Nanobody variants against a PepSY domain-containing protein

A glutamine on a helix of the PepSY domain-containing protein is the most distinctive residue of this site: it hydrogen bonds to the backbone of the starting nanobody's CDR2 while side chains of the same loop rest against it. Around it lie two methionines and a loop rich in charged residues. All structures and outcomes described here are computed from a model and, though plausible, have not been checked by experiment.

Target sequence: MKLTPLLLLIPLLSGAALADPQCTQADKSKWMSEADAQQQIKAMGYDIKKFKVTKTNCYEIYGWDKEKRKVEIYFDPTDLKKVKEEIDE

Starting nanobody: QVQLQESGGGLVQAGGSLRLSCAASGFTIGDYLTGWYRQAPGKEREFVAWIFIAGITRYADSVKGRFTISRDNAKNTVYLQMNSLKPEDTAVYYCARKDILSPDSELYWGQGTQVTVSS

Here is the predicted structure of the unmutated complex.
């Protein structure tokens, strides 16, 4: 009897499933425009390096806060509530 | 101390207009999300309008095209111009403030002003 070594398959964790929150299920007609959202985010005191729309219906920024810390923030596009914030300290 | 003082409510005939004012003290309205809610007798308090820090406005569908929110940062005051009023607009109107930088922030309410629209 030959014992075959069992290959351990480590499941690949999807970075997208761990990194991107779900922000809204509201129809896009309820969303603040990307231009207005960026104006509001800047008015809140953020310096925007990059702005994108996620597949999970968030407005995501990379940039700096008032304290000059690098931040990654996910906003709900309907009211710009912060859904998730990561600060690079 | 944070305070919101509403004024300008009253009795008006259907099709008429009113302008509500909300004078703020203890904070700068230009630094917050501010706006209006209303509560009709026997109903839950409902959203009417917001003005964002950047001056962007949002409205409830039931008031779009009839109501206009604005603010005067020098007077620390937010306004609601209500045109083409209907009996269904009869409610206590509350000025509100929200800090959108905090996901758990509470709405801070004024005392309310009564608007009654007669047919």
């Amino acid at each position: 009897m030959k014992l075959t070594p069992l290959l351990l398959l480590i499941p690949l964790l999807s970075g997208a499933a761990l990194a991107d929150p779900q922000c809204t299920q509201a129809d896009k007609s309820k969303w603040m425009s990307e231009a207005d959202a960026q104006q509001q985010i800047k008015a809140m005191g953020y310096d925007i390096k990059k702005f994108k729309v996620t597949k999970t219906n968030c407005y995501e920024i990379y940039g700096w806060d008032k304290e000059k810390r690098k931040v990654e923030i996910y906003f709900d596009p309907t009211d710009l509530k912060k859904v998730k914030e990561e600060i690079d300290e | 101390q944070v305070q919101l003082q509403e004024s300008g409510g009253g009795l008006v005939q259907a099709g008429g207009s009113l302008r509500l004012s909300c004078a703020a003290s203890g904070f700068t309205i230009g630094d917050y999300l501010t706006g209006w809610y209303r509560q009709a007798p026997g109903k839950e308090r409902e959203f009417v309008a917001w003005i964002f820090i950047a001056g962007i406005t949002r409205y409830a569908d039931s008031v779009k095209g009839r109501f206009t929110i604005s603010r005067d940062n020098a007077k620390n005051t937010v306004y609601l111009q209500m045109n083409s009023l209907k009996p269904e607009d009869t409610a206590v109107y509350y000025c509100a403030r929200k800090d959108i930088l905090s996901p758990d922030s509470e709405l801070y309410w004024g005392q309310g002003t009564q608007v009654t629209v007669s047919s």

Numbering runs sequentially along each chain and follows no antibody scheme. At the start, binder Ile53 and Ala54 make the backbone bonds to that glutamine, target Gln40. Binder Phe52 and Ile56 share target Met32, while Ile100 and Leu101 of CDR3 cover target Met44. Each mutant is built on the best design so far, the incumbent, and compared with it.

The first mutant carries P103V in CDR3, and its predicted affinity is much higher. The proline only grazes target Lys81 and Lys82, whereas valine packs against Lys82. A lysine's long hydrocarbon stem is a reasonable partner for a small hydrophobic group, and removing proline may also let the loop settle. This mutant becomes the incumbent.

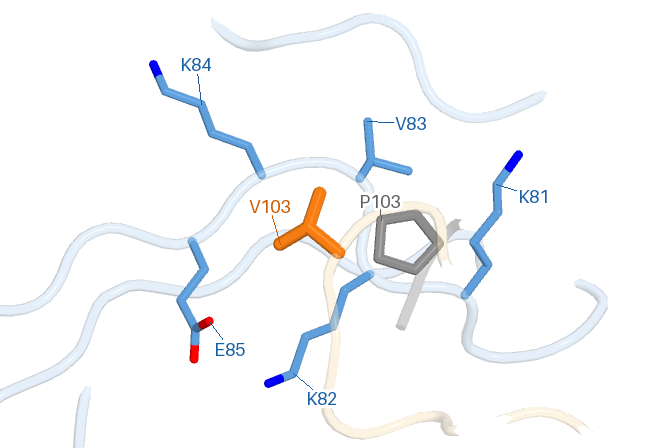
P103V beside target Lys81 to Glu85, with the old side chain in gray, the new one in orange and target residues in blue. The close-ups each come from a single predicted structure, whose polar contacts are dashed; the description keeps to bonds found in a majority of the models.

I56L, in CDR2, is expected to reduce affinity sharply. Both isomers touch target Met32 and Asp36, so the contacts do not explain the loss. The fit may depend on the exact shape of isoleucine.

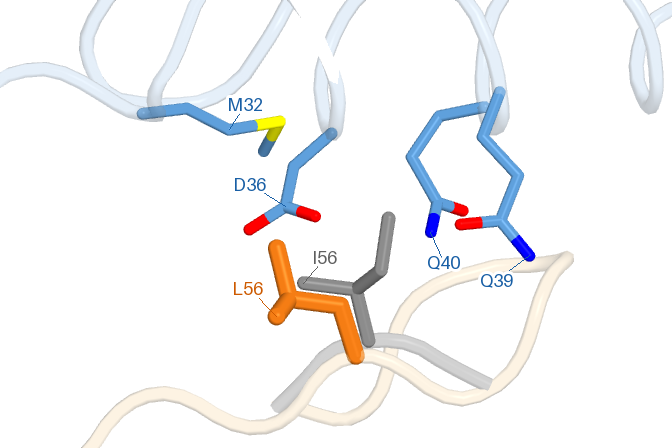
I56L with target Met32, Asp36, Gln39 and Gln40.

With I53N and L101Q together, predicted binding is reduced. Binder Asn53 still hydrogen bonds to target Gln40, but the isoleucine's backbone bond and its contact with target Ala43 are gone. Binder Gln101 trades packing on target Met44 for a bond to its backbone, and keeps a backbone bond to target Lys82. Although binder Ile56 now reaches Gln40, the new contacts seem a poor exchange for nonpolar ones. Neither substitution can be blamed alone.

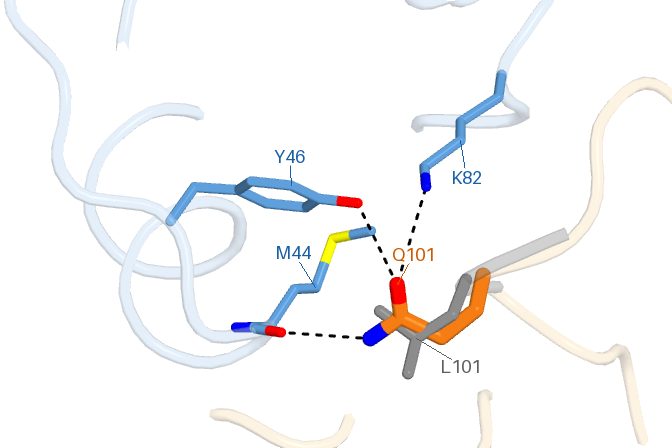
L101Q with target Met44, Tyr46 and Lys82.

Predicted affinity is far lower for L33R in CDR1. The leucine only brushes target Asp79, and although arginine could in principle pair with that acid, the model finds no reliable placement for the mutant. A long, charged side chain may be hard to accommodate here.

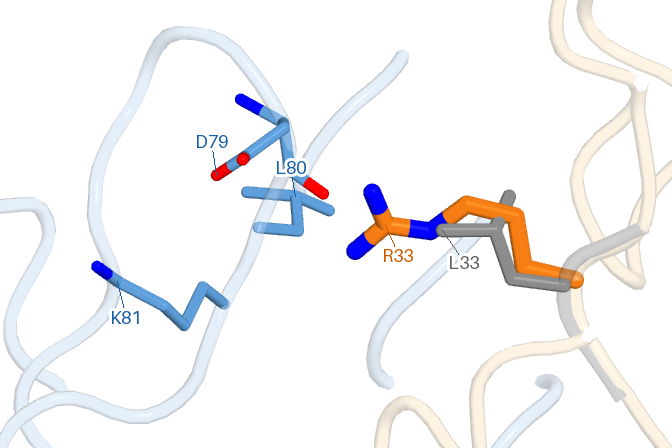
L33R, overlaid on the earlier design's pose, near target Asp79, Leu80 and Lys81.

I53T lowers predicted affinity. Threonine keeps the backbone bond to target Gln40 and adds another hydrogen bond to it, and binder Ile56 again reaches Gln40, but contact with target Ala43 disappears. As with asparagine, a polar group seems not to make up for the isoleucine's packing against the helix.

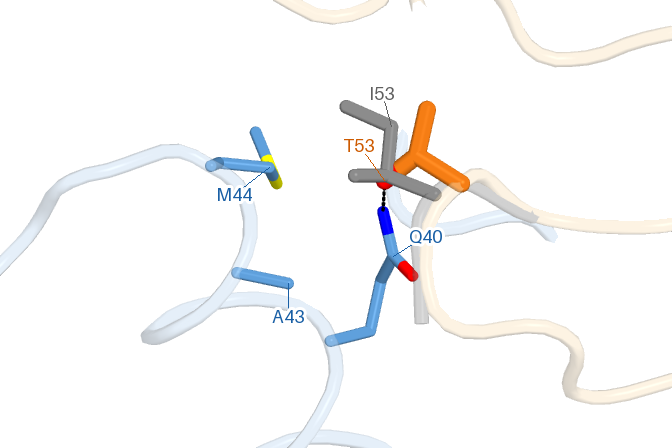
I53T with target Gln40, Ala43 and Met44.

Combining I56N with D104G greatly reduces predicted binding. In the incumbent, Ile56 lies against target Met32 and Asp36, and Asp104 of CDR3 just reaches target Lys82. The mutant has no dependable pose, so lost hydrophobic packing and a more flexible CDR3 are both possible causes.

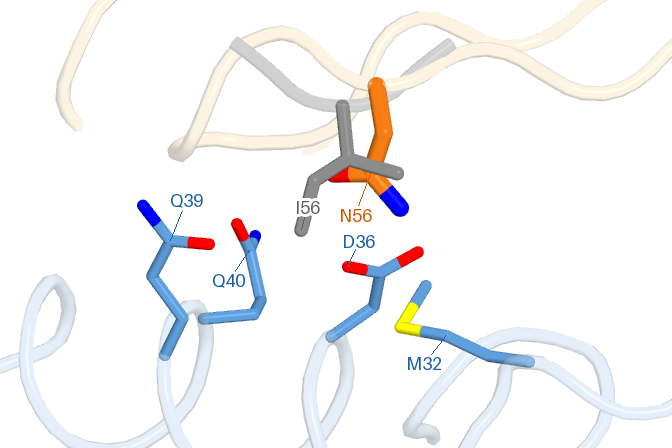
I56N with target Met32, Asp36, Gln39 and Gln40.

The pair F52M and I100V is expected to reduce affinity. Binder Met52 meets the same target residues as the phenylalanine, namely Met32, Gln40 and Asp79, and Val100 stays on target Met44. Nearby, however, binder Ala54 stops packing against Gln40. Either a flexible chain in place of a ring or a shorter branch in CDR3 could loosen the fit.

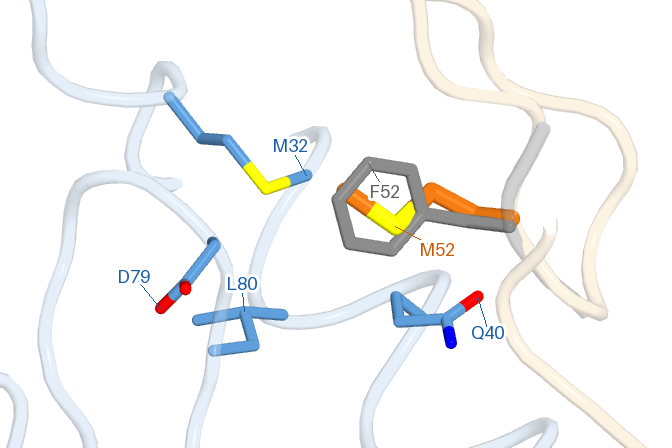
F52M with target Met32, Gln40, Asp79 and Leu80.

For A54L, predicted affinity is much lower. The alanine sits against target Gln39 and Gln40, with its backbone bonded to the latter, and the leucine mutant cannot be placed with confidence. CDR2 probably runs too close to the helix here to admit a bulky group.

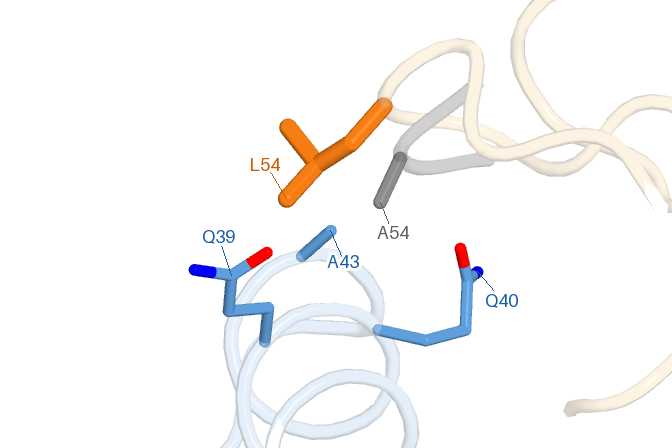
A54L with target Gln39, Gln40 and Ala43.

F52W strongly reduces predicted binding. Tryptophan still touches target Met32, Gln40 and Asp79, so no missing partner accounts for the result. The larger ring system may fit awkwardly between the helix and the adjoining loops.

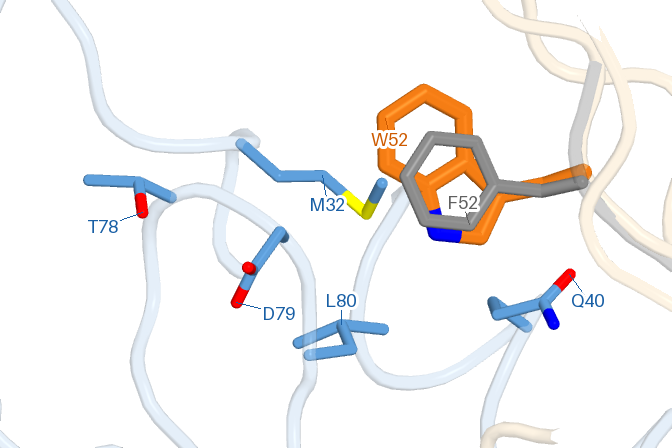
F52W with target Met32, Gln40 and Thr78 to Leu80.

I56V is expected to reduce affinity by a wide margin. Valine keeps the branching of isoleucine but lacks one carbon, and the packing on target Met32 and Asp36 gives way to an uncertain pose. Taken with the leucine result, this suggests that both reach and shape matter at binder position 56.

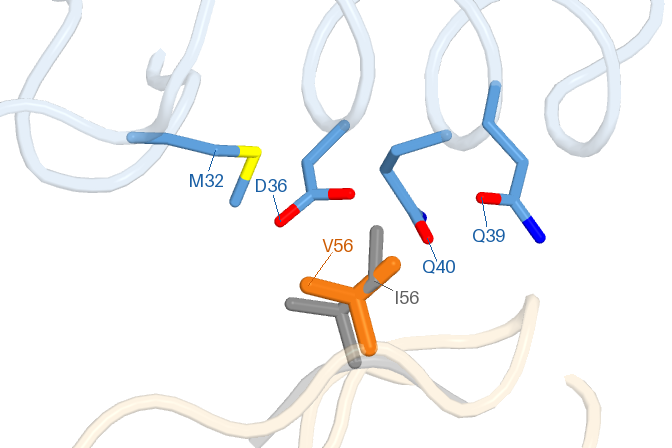
I56V with target Met32, Asp36, Gln39 and Gln40.

R58K with S102R leaves predicted binding essentially unchanged. In CDR2, lysine reproduces the arginine's hydrogen bonds to the backbone of target Lys30 and Thr78, as another long donor might. In CDR3, Arg102 merely skims target Lys82, where serine has no lasting contact. Neither substitution is carried forward.

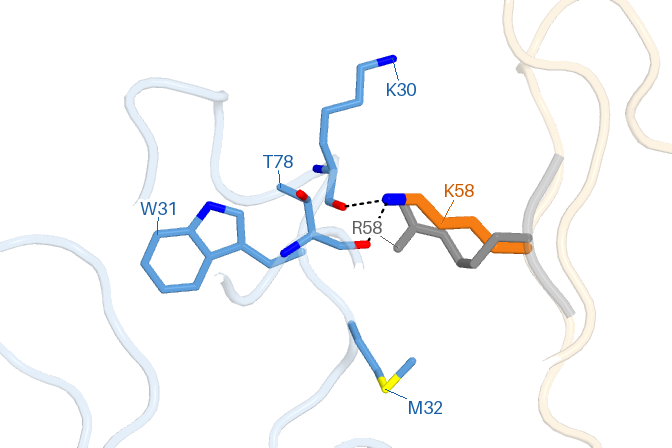
R58K with target Lys30, Trp31, Met32 and Thr78.

Predicted affinity is far lower with R58Y. Tyrosine gives up the bonds to target Lys30 and Thr78, instead lying on target Met32 and bonding to the backbone of target Ser33. Despite these new contacts, a rigid ring may suit this spot less well than a flexible chain.

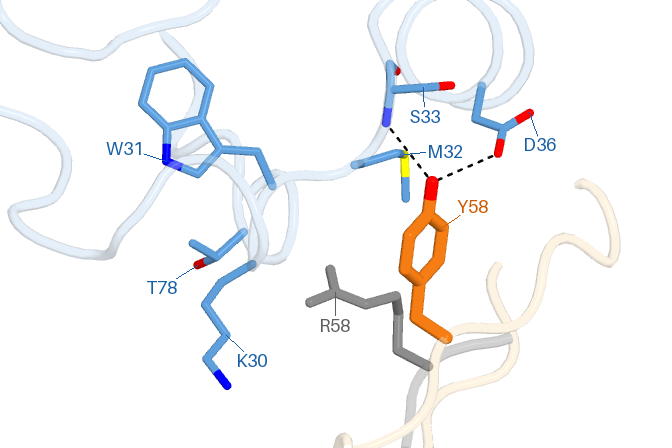
R58Y with target Lys30 to Ser33, Asp36 and Thr78.

When R58N accompanies I100N, predicted binding is greatly reduced. The substitutions shorten the side chain that reaches target Lys30 and Thr78 and put an amide in place of a hydrophobic partner of target Met44. The modelled complex is too uncertain to show which matters more.

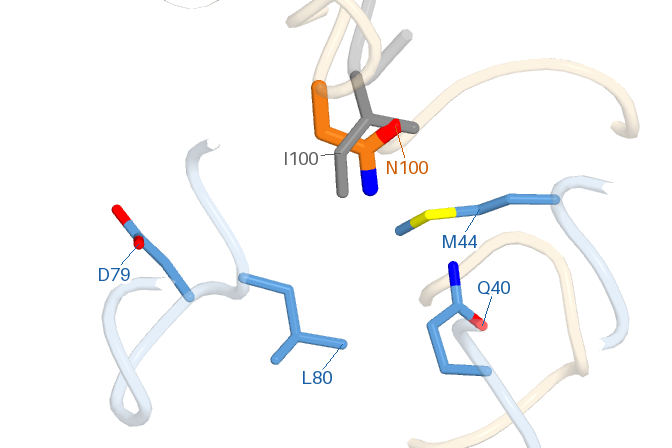
I100N with target Gln40, Met44, Asp79 and Leu80.

K98R, in CDR3, is expected to enhance affinity substantially. The lysine hardly reaches target Lys81, whereas arginine packs against Lys81 and target Asp79, forming a salt bridge with the aspartate and a hydrogen bond to its backbone. The longer side chain and its broad guanidinium group probably engage this loop as lysine cannot. Elsewhere, binder Val103 gains target Val83 and Lys84, while binder Leu101 leaves target Met44. Arg98 joins Val103 in the incumbent.

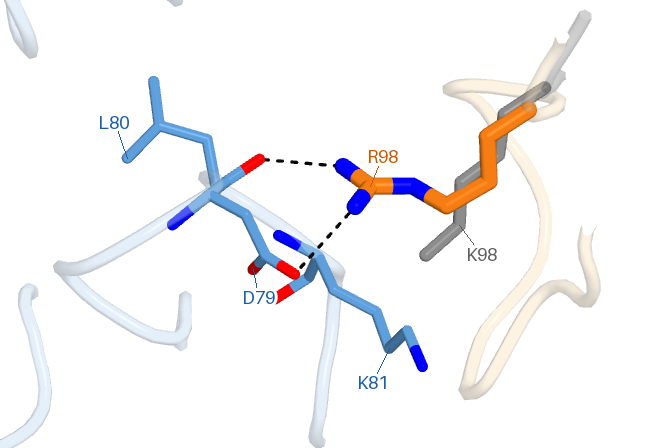
K98R with target Asp79, Leu80 and Lys81.

With I100L and L101M, predicted affinity is higher. Binder Leu100 remains on target Met44, and Met101 packs on both Met44 and target Tyr46 while retaining the backbone bond to target Lys82. Pliable methionine plausibly suits this sulfur-containing and aromatic patch, though the two substitutions are not tested apart. Binder Arg98 keeps its salt bridge but loses its other contacts with target Asp79 and sits near the like charge of target Lys81, and binder Val103 leaves target Val83. Both substitutions pass into the incumbent.

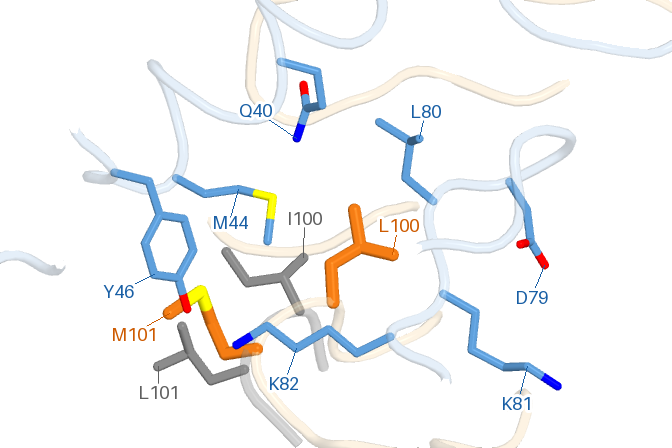
I100L and L101M with target residues including Met44, Tyr46 and Lys82.

R58K on its own makes no appreciable difference to predicted binding. In this incumbent, the arginine bonds to the backbone of target Lys30 and leans on target Met32. Lysine keeps that bond and exchanges the packing for a bond to the backbone of target Thr78, apparently an even trade. Arginine stays.

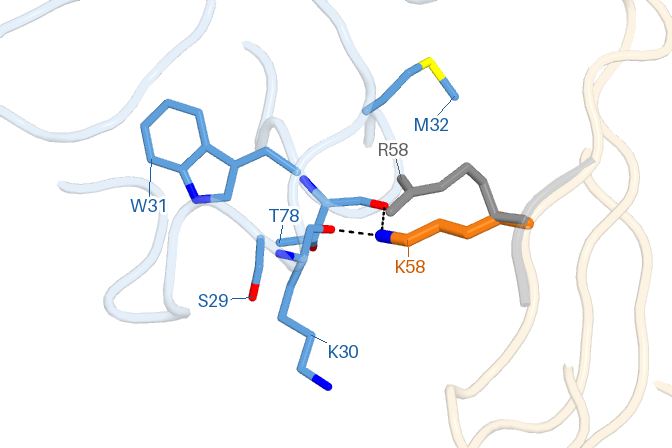
R58K with target Ser29 to Met32 and Thr78.

Predicted affinity is about the same for F52Y. Tyrosine preserves the contacts with target Met32, Gln40 and Asp79 and adds a bond to the Asp79 backbone, but loses the incumbent's contact with target Leu80. A six-membered aromatic ring appears to be what fits, with or without a hydroxyl, and the incumbent keeps phenylalanine.

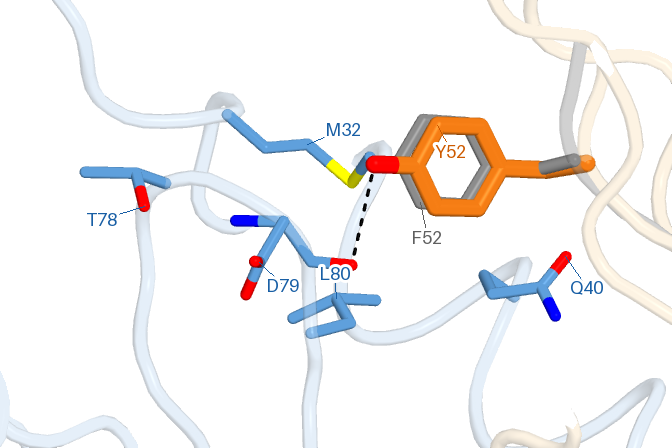
F52Y with target Met32, Gln40 and Thr78 to Leu80.

Together, F52R and L100T are expected to reduce affinity severely. A charge replaces the ring lying among target Met32, Gln40, Asp79 and Leu80, and a small polar group replaces the leucine on target Met44. No trustworthy pose emerges, so lost hydrophobic contact at either position is only a likely explanation.

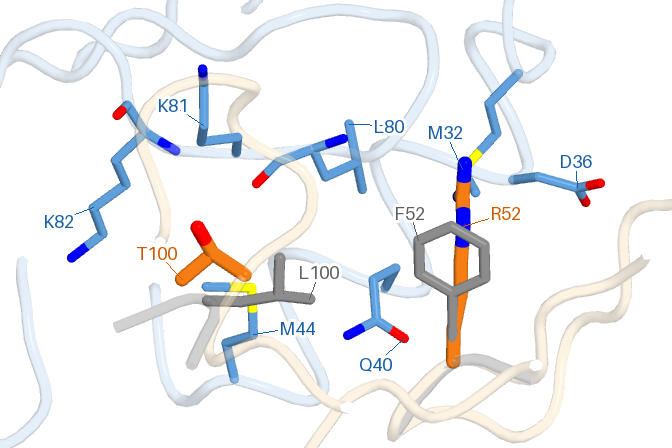
F52R and L100T, overlaid on the earlier design's pose, with target residues including Met32, Gln40, Met44 and Leu80.

R58L leaves predicted binding about level. Leucine keeps the contact with target Met32 but loses the bond to target Lys30, and binder Ala54 slips off target Gln39. Neither charge nor hydrogen bonding seems essential at binder position 58 in this background, which suggests that the earlier tyrosine's difficulty is one of shape. The incumbent is retained.

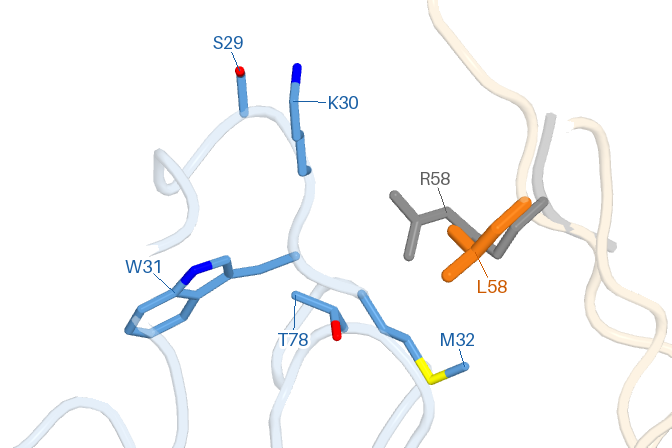
R58L with target Ser29 to Met32 and Thr78.

The best design overall carries K98R, I100L, L101M and P103V, all in CDR3. Its predicted affinity is much higher than that of the start, and its interface is modelled with confidence.

Final nanobody: QVQLQESGGGLVQAGGSLRLSCAASGFTIGDYLTGWYRQAPGKEREFVAWIFIAGITRYADSVKGRFTISRDNAKNTVYLQMNSLKPEDTAVYYCARRDLMSVDSELYWGQGTQVTVSS

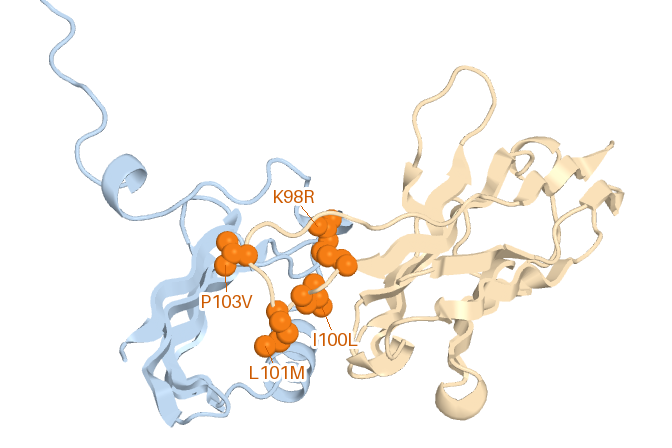
The whole final complex, with the target in pale blue, the binder in pale orange and side chains that differ from the start as orange spheres.

The predictions favor a CDR2 that fits closely around target Gln40 and Met32. On the binder, that means phenylalanine or tyrosine at 52, isoleucine at 53 and 56, and a small alanine at 54, with the backbone of 53 and 54 bonded to Gln40. Position 58 is more tolerant, accepting arginine, lysine or leucine. Binder Trp50 on target Asp79 and the salt bridge from framework Asp61 to target Lys30 also belong to the interface, though neither is varied.

In CDR3, the predictions favor arginine at 98 facing target Asp79, valine at 103 against target Lys82, and the hydrophobic pair Leu100 and Met101 over the patch formed by target Met44 and Tyr46. On the binder, they argue against arginine at 33, tryptophan at 52, polar replacements at 53, bulk at 54, even close relatives of isoleucine at 56, and tyrosine at 58. Polar residues at 100 and 101 also look unfavorable, although that evidence comes only from paired substitutions.